Q: What is the target, and where does the binder sit?

A: It is a thioredoxin domain-containing protein from an Acidobacteriota bacterium, possibly just one domain of it. The binder, a nanobody, sits on a patch of loops and neighbouring helices.

Q: The target sequence is: MRTFALFAAFCLSAGSSAAAKLVEIREPARIVDAFAPAASLRVVNVWATWCVPCVEEMSDLRAIGDIFGTQVSIVGVSLDDMIPADRAATRQKVAAFLDQKRISYSNLYYSGKSDALADALRFNGEIPITIIYDRRGRELWRRQGKIDRQKTIAEIKKLLRRNP

The starting nanobody is: QVQLVESGGGLVQAGGSLRLSCAASGRDVDIPVMGWFRQAPGKEREFVAVVYVHLDDTDYAHSVKGRFTISRDNAKNTVYLQMNSLKPEDTAVYYCAVLAPEVGGRPRIYWGQGTQVTVSS

Predicted starting complex, target first:
């Protein structure tokens, strides 16, 4: 007699939360290390827990990640370090926030200079901002301010056709 | 521009209490984070307390937990620091700080001028 496979539930419970995957970086150049290498498109989203429009669009980014799966690699870059509080406590608070929002895509805690990030990504420092690159790092599209879910899905479908 | 006006500092005996206030004014902008910092003579400025407005959450330096309480007026852009059981080592210039967007939308920290708190033994 074969026993029932009772092991499937244990595999799911062993999964890590977004809190366990919140990596600190000090240099914008380290963002590239967080992308899934097989993805055709790389998405950077700069945000913070104190940024209301950033938080409002998180469900849309989560839905985009779910729709496109491994074709699209999303990396969030948190600016919560801008507040000169306890860095370790703030990083833990961001990780808990991502877990509460059920964010499964990669996130980075940026502890470098905010103007260095703005320079590297060529934006004015205003968040949220979402930028889409091909796998070689060529910028394909950007949105300053909140994304629109349906318009962004349509744009990603177009970009995927042109960047298999 | 965001302007910060602090008040409530002064001289107090050890074991006493003070309440600091900080009113933010100027542009009608969302202020998601408000906090208090302090600098004693010959020391670096240090974190004291912060409130995260949209998270409805607070945090404190270990040296002040249980003695200090940060709060805000929901109808105003005003943050308070209630300081109880004061000790001589709490003597410092206390600074209010807020995070707000500057013109053009970039997040920036604005600092007050500071208010002196002196705790005599």
């Amino acid at each position: 007699m074969r026993t029932f496979a009772l092991f499937a539930a244990f595999c799911l419970s062993a999964g890590s939360s977004a809190a366990a995957k919140l990596v600190e970086i000090r240099e914008p150049a380290r963002i590239v290390d967080a992308f899934a290498p097989a993805a055709s498109l790389r998405v950077v989203n700069v945000w913070a827990t104190w940024c209301v429009p950033c938080v409002e669009e998180m469900s849309d980014l989560r839905a985009i990640g779910d729709i496109f799966g491994t074709q699209v690699s999303i990396v969030g870059v948190s600016l919560d370090d801008m507040i000169p509080a306890d860095r370790a406590a703030t990083r833990q608070k961001v990780a808990a926030f991502l877990d509460q929002k059920r964010i499964s895509y990669s996130n980075l805690y940026y502890s470098g200079k905010s103007d260095a990030l703005a320079d590297a990504l060529r934006f004015n420092g205003e968040i949220p901002i979402t930028i889409i690159y091909d796998r070689r790092g060529r910028e394909l599209w950007r949105r300053q301010g909140k994304i629109d879910r349906q318009k962004t899905i349509a744009e990603i479908k177009k970009l995927l056709r042109r960047n298999p | 521009q965001v302007q910060l006006v602090e008040s409530g500092g002064g001289l107090v005996q050890a074991g006493g209490s003070l309440r600091l206030s900080c009113a933010a004014s100027g542009r009608d902008v969302d202020i998601p984070v408000m906090g208090w910092f302090r600098q004693a003579p010959g020391k670096e400025r240090e974190f004291v307390a912060v409130v995260y407005v949209h998270l409805d959450d607070t945090d404190y330096a270990h040296s002040v937990k249980g003695r200090f309480t940060i709060s805000r007026d929901n109808a105003k852009n005003t943050v308070y620091l209630q300081m109880n059981s004061l000790k001589p080592e709490d003597t410092a210039v206390y600074y209010c700080a807020v995070l707000a967007p500057e013109v053009g939308g970039r997040p920036r920290i604005y600092w007050g001028q500071g208010t002196q708190v002196t705790v005599s033994s």

How are substitutions judged?

A: All structures and effects are computed, by comparing predicted interfaces, and none is measured. Each trial is compared with the baseline, the best design so far. Numbering is sequential along each chain, with no antibody scheme, and residues are the binder's unless marked as the target's.

Q: What does the first trial, D57Q/L99W, do?

A: D57 in CDR2 forms a salt bridge with target K93, and L99 in CDR3 rests against target W50 and I83. The pair is predicted to be strongly deleterious, and no reliable pose emerges. Lost charge or excess bulk could be responsible.

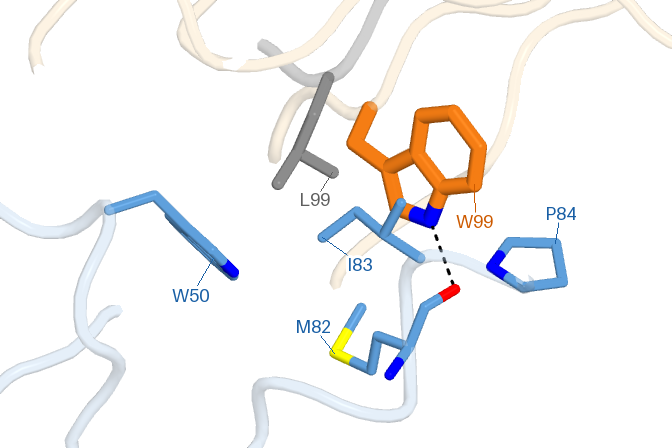
L99W beside target W50, M82, I83 and P84, with the old side chain gray, the new one orange and target residues blue. Dashes in these pictures mark polar contacts in a single prediction; only those that persist from model to model count as bonds in the text.

Q: What about P101K/P107H in CDR3?

A: P101 has no steady partner, while P107 lies against target W50 and M82. This variant is predicted to strengthen binding and becomes the baseline. K101 forms a salt bridge with target E126, and H107 keeps only W50, while L55 loses target F97. The new charge pair may explain the gain, though neither substitution is tried alone.

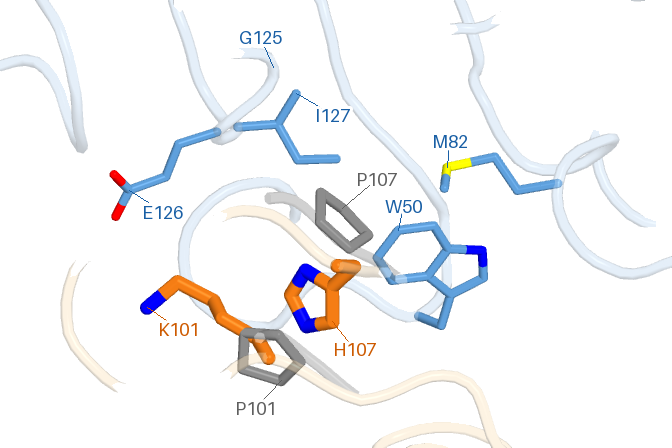
P101K/P107H near target W50, M82 and E126.

Q: And K101I/I109L?

A: K101 pairs with target E126, and I109 in CDR3 touches target I83. The result scores far below the baseline. L109 reaches target I83 and P84, but I101 has no steady contact, so the missing salt bridge is a plausible cause.

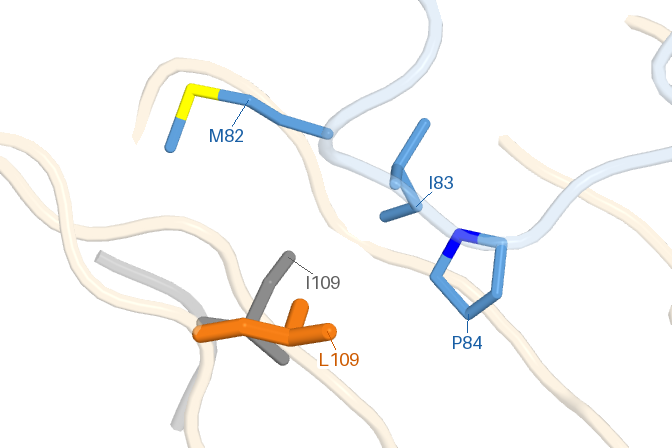
I109L beside target M82, I83 and P84.

Q: How does P32Q/H54Y fare?

A: P32 in CDR1 leans on target W50, and H54 in CDR2 on target V52. Together the substitutions underperform in silico. Both new residues keep those partners, so the contacts do not explain the decline.

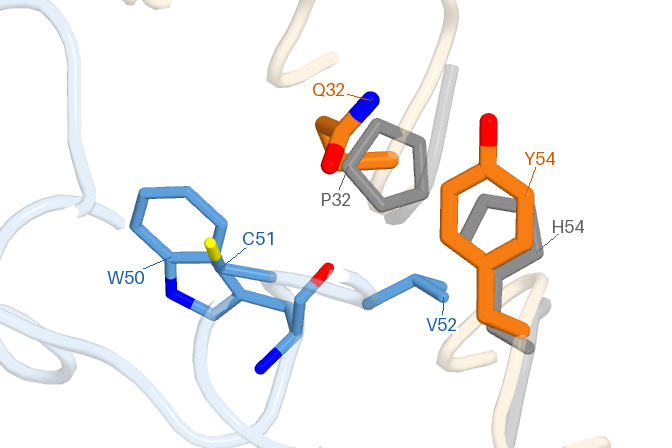
P32Q/H54Y near target W50 and V52.

Q: What about I109L alone?

A: I109 touches target I83. The substitution is predicted to be beneficial and is carried forward. L109 adds target P84 and framework F37 gains target I83, although R106 loses a hydrogen bond to the backbone of target N124. Leucine's branching probably fits this nonpolar loop better. This also points to K101I as the liability in the earlier pair.

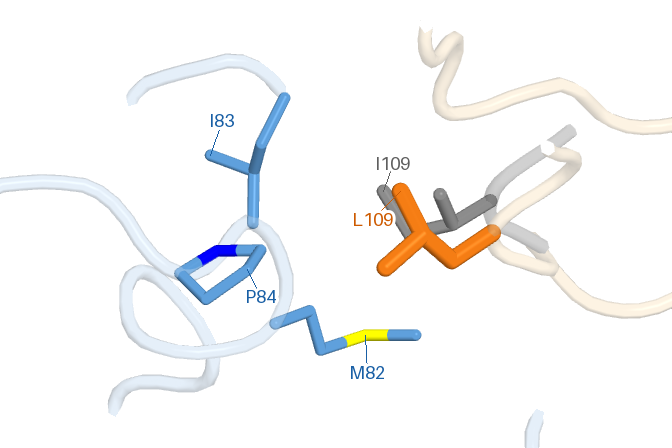
I109L next to target M82, I83 and P84.

Q: What happens with G104R/R106F in CDR3?

A: G104 grazes target N124 and E126, while R106 forms a salt bridge with target D115 and lies against target G125. The pair is predicted to destabilize the complex greatly. R104 pairs with target E126, and F106 contacts target S114, A118, N124 and G125. These gains may not replace the bridge to D115, but the two effects cannot be separated.

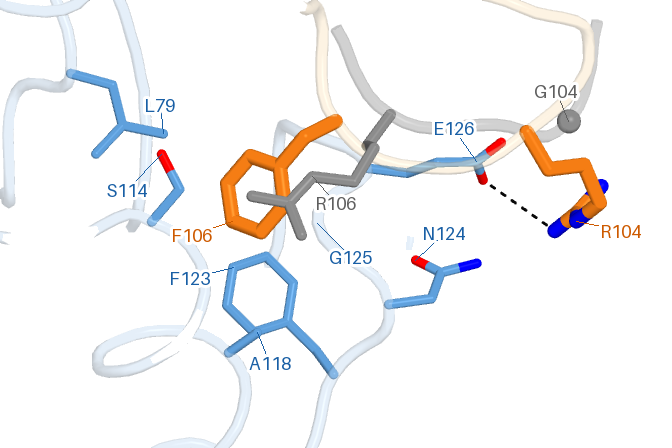
G104R/R106F among target S114, A118, N124, G125 and E126.

Q: And L109Y?

A: L109 sits against target I83 and P84. Tyrosine scores far below it. Y109 adds target M82 and R106 regains its hydrogen bond, but F37 loses target I83 and L99 loses target M82. The larger ring seems to displace its neighbours from the nonpolar patch.

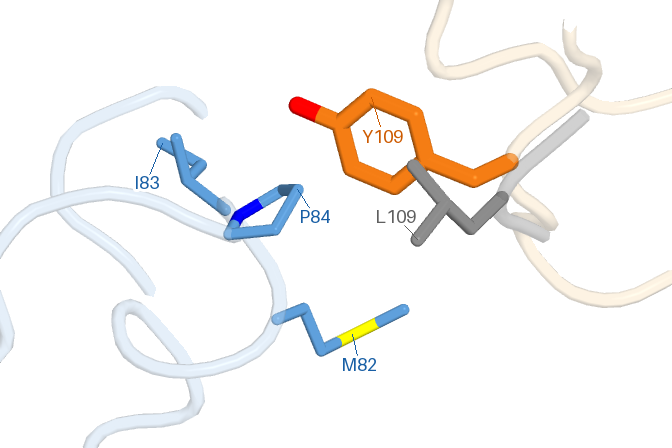
L109Y beside target M82, I83 and P84.

Q: What does G104A do?

A: G104 only brushes target N124 and E126. The change is predicted to be neutral and is not kept. A104 just skims target E126, so a methyl group apparently fits while adding little.

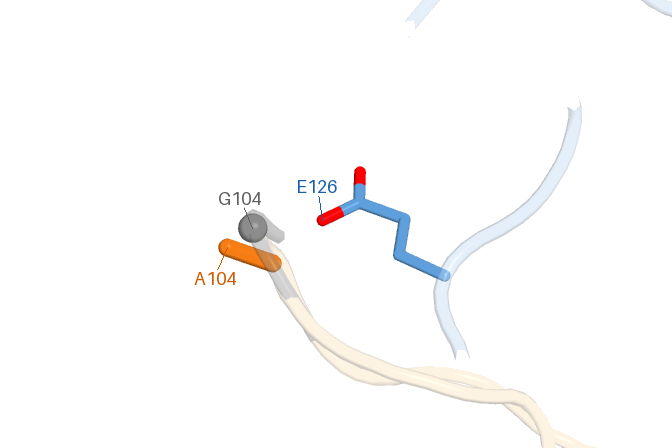
G104A near target E126.

Q: How about V33W in CDR1?

A: V33 nestles against target W50 and I83. The substitution is predicted to weaken binding sharply, and the model cannot place the nanobody with confidence. A space suited to valine probably has no room for tryptophan.

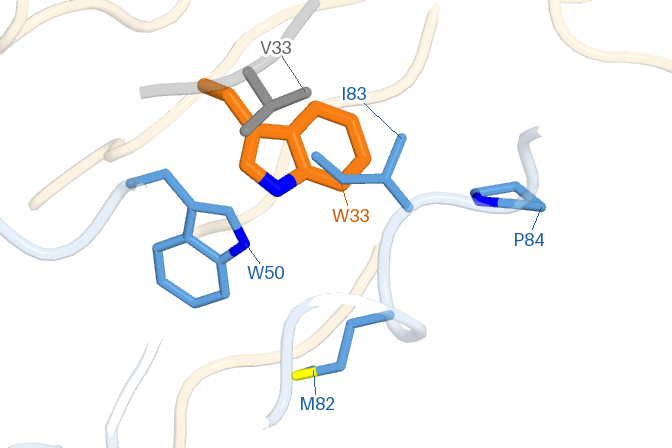
V33W beside target W50, M82, I83 and P84.

Q: And G105L in CDR3?

A: G105 makes only glancing contact with target E126. Leucine underperforms in silico. Its contact is just as faint, which leaves the loss unexplained, though the loop may need glycine's flexibility.

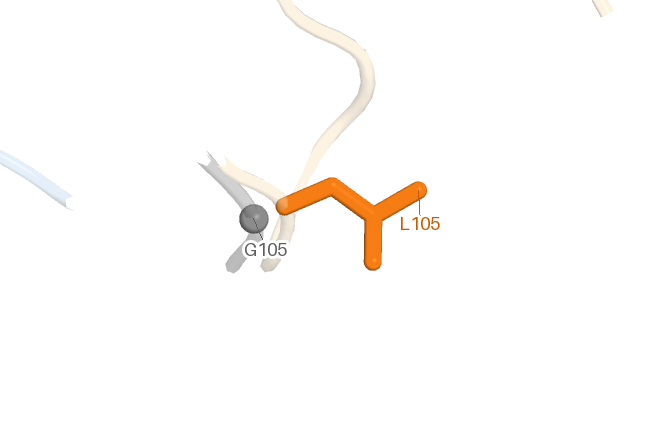
G105L, with no target residue close enough to draw.

Q: What comes of L55M in CDR2?

A: L55 rests on target T49. Methionine scores level with the baseline and is not adopted. M55 keeps T49 and also reaches target F97, suggesting that either nonpolar side chain serves here.

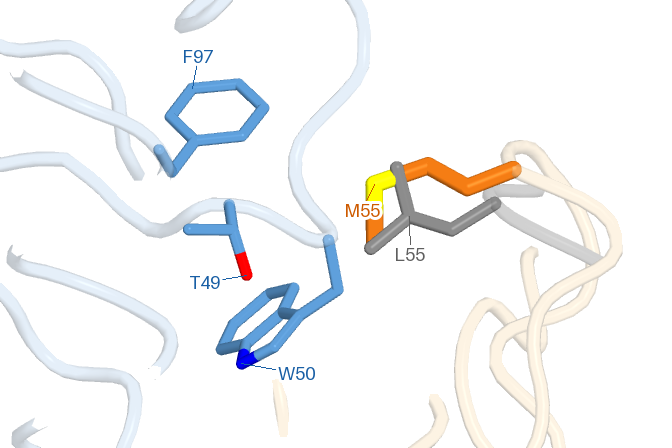
L55M near target T49, W50 and F97.

Q: What about D59Q in CDR2?

A: D59 is only marginally in contact with target A89 and K93. The substitution is predicted to stabilize the complex and joins the baseline. Q59 hydrogen-bonds to target T90 and the backbone of target D86. R106 regains its bond to target N124, while D57 loses its bridge to target K93. The longer amide probably reaches partners that aspartate cannot, and removing a negative charge near target D86 may help.

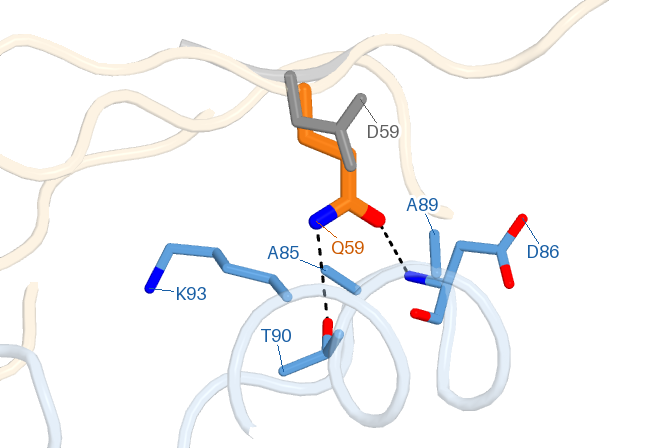
D59Q among target D86, A89, T90 and K93.

Q: And D57K/G104V?

A: D57 now just grazes target K93, as G104 does target N124 and E126. The variant underperforms badly in silico. Neither new residue holds a steady contact. Lysine may repel target K93, or branched valine may strain CDR3.

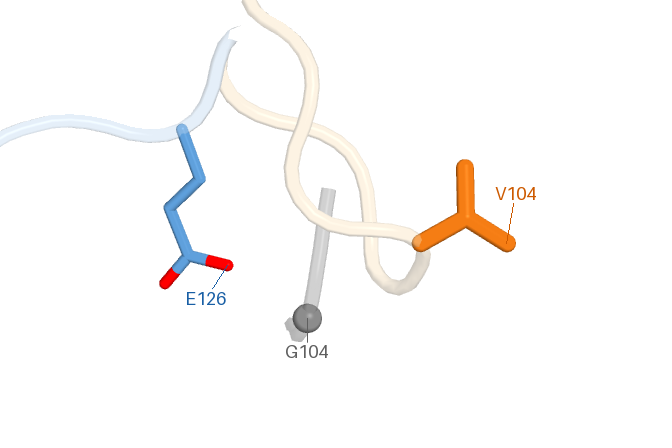
G104V near target E126.

Q: How does Q59I compare?

A: Q59 hydrogen-bonds to target D86 and T90. Isoleucine is predicted to be neutral, so glutamine stays. I59 lies against target A89 and T90, and this packing seems to make up for the lost bonds. Shedding aspartate's charge, as both residues do, may be part of what matters.

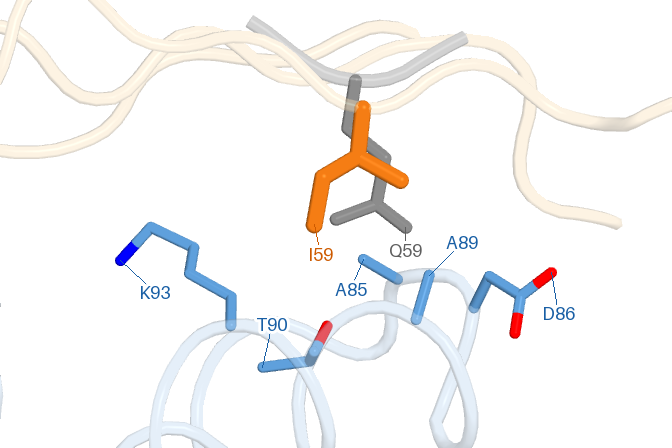
Q59I among target D86, A89, T90 and K93.

Q: What does P32L do?

A: P32 leans on target W50. Leucine scores about the same and is not retained. L32 keeps that contact. Elsewhere, K101 and H107 gain packing against target E126, H107 reaches target I127, and L109 loses target P84. Proline's ring appears dispensable here.

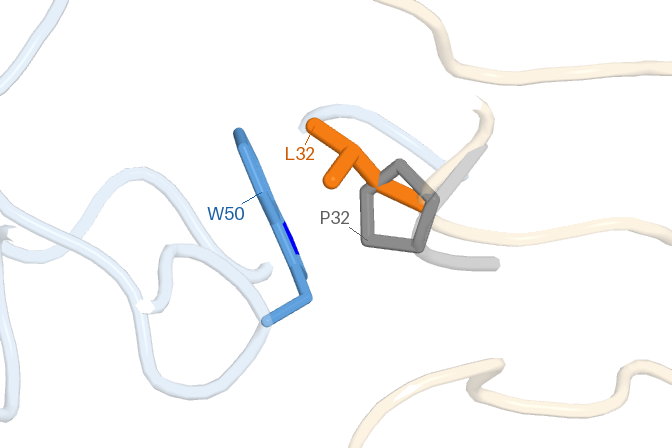
P32L beside target W50.

Q: And Y52H/D57N in CDR2?

A: Y52 lies against target W50 and K93, while D57 brushes that lysine. The pair is predicted to be highly deleterious, with no dependable pose. The smaller ring may cover these residues poorly, or the lost charge may matter. Every variant that replaces D57 scores far lower, but each carries a second substitution.

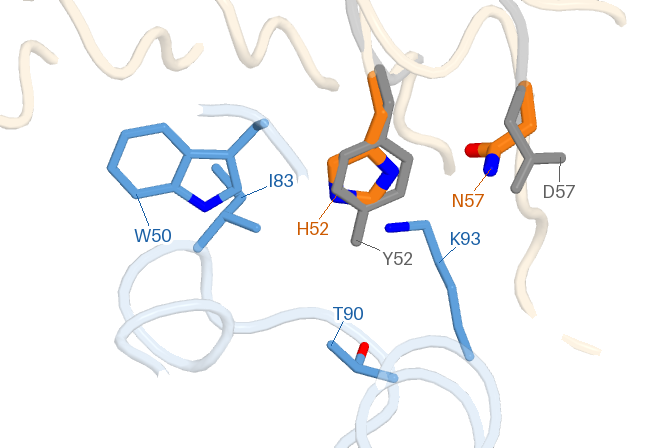
Y52H/D57N laid onto the baseline's pose, near target W50, I83, T90 and K93.

Q: What about V50L/L55M in CDR2?

A: V50 is at the edge of contact with target I83 and A85, and L55 rests on target T49. Predicted binding is essentially unchanged, so the baseline stands. L50 packs against I83 and A85, and M55 keeps T49. There seems to be room for a little more bulk, without benefit.

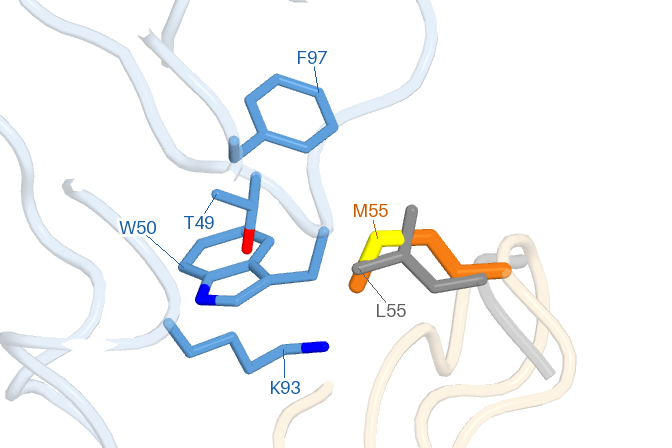
L55M near target T49, W50, K93 and F97.

Q: Which design is best overall?

A: The one carrying D59Q/P101K/P107H/I109L, which scores far above the start and has a confidently predicted interface.

Its sequence is: QVQLVESGGGLVQAGGSLRLSCAASGRDVDIPVMGWFRQAPGKEREFVAVVYVHLDDTQYAHSVKGRFTISRDNAKNTVYLQMNSLKPEDTAVYYCAVLAKEVGGRHRLYWGQGTQVTVSS

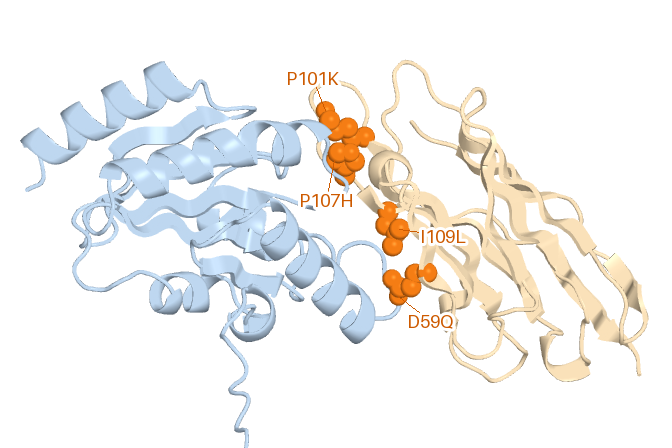
The final complex, with the target pale blue, the binder pale orange and side chains that differ from the start as orange spheres.

Q: What does this target want from a binder?

A: The predictions favor close packing around target W50 and the target loop from M82 to A85. P32, V33, Y52, L99 and H107 surround the tryptophan, while L109 and framework F37, F47 and W111 help cover the loop. Compact nonpolar side chains suit positions 33 and 109, with leucine preferred at 109.

Around that core, they favor positive charges at 101 and 106, facing target E126 and D115, and an uncharged glutamine or isoleucine at 59, beside target T90. Positions 32, 50 and 55 tolerate modest nonpolar swaps, and 104 tolerates alanine.

They disfavor large aromatics at 33 and 109, and leucine at 105. Y52, D57, L99 and R106 are safest left alone, though the evidence there comes only from paired substitutions.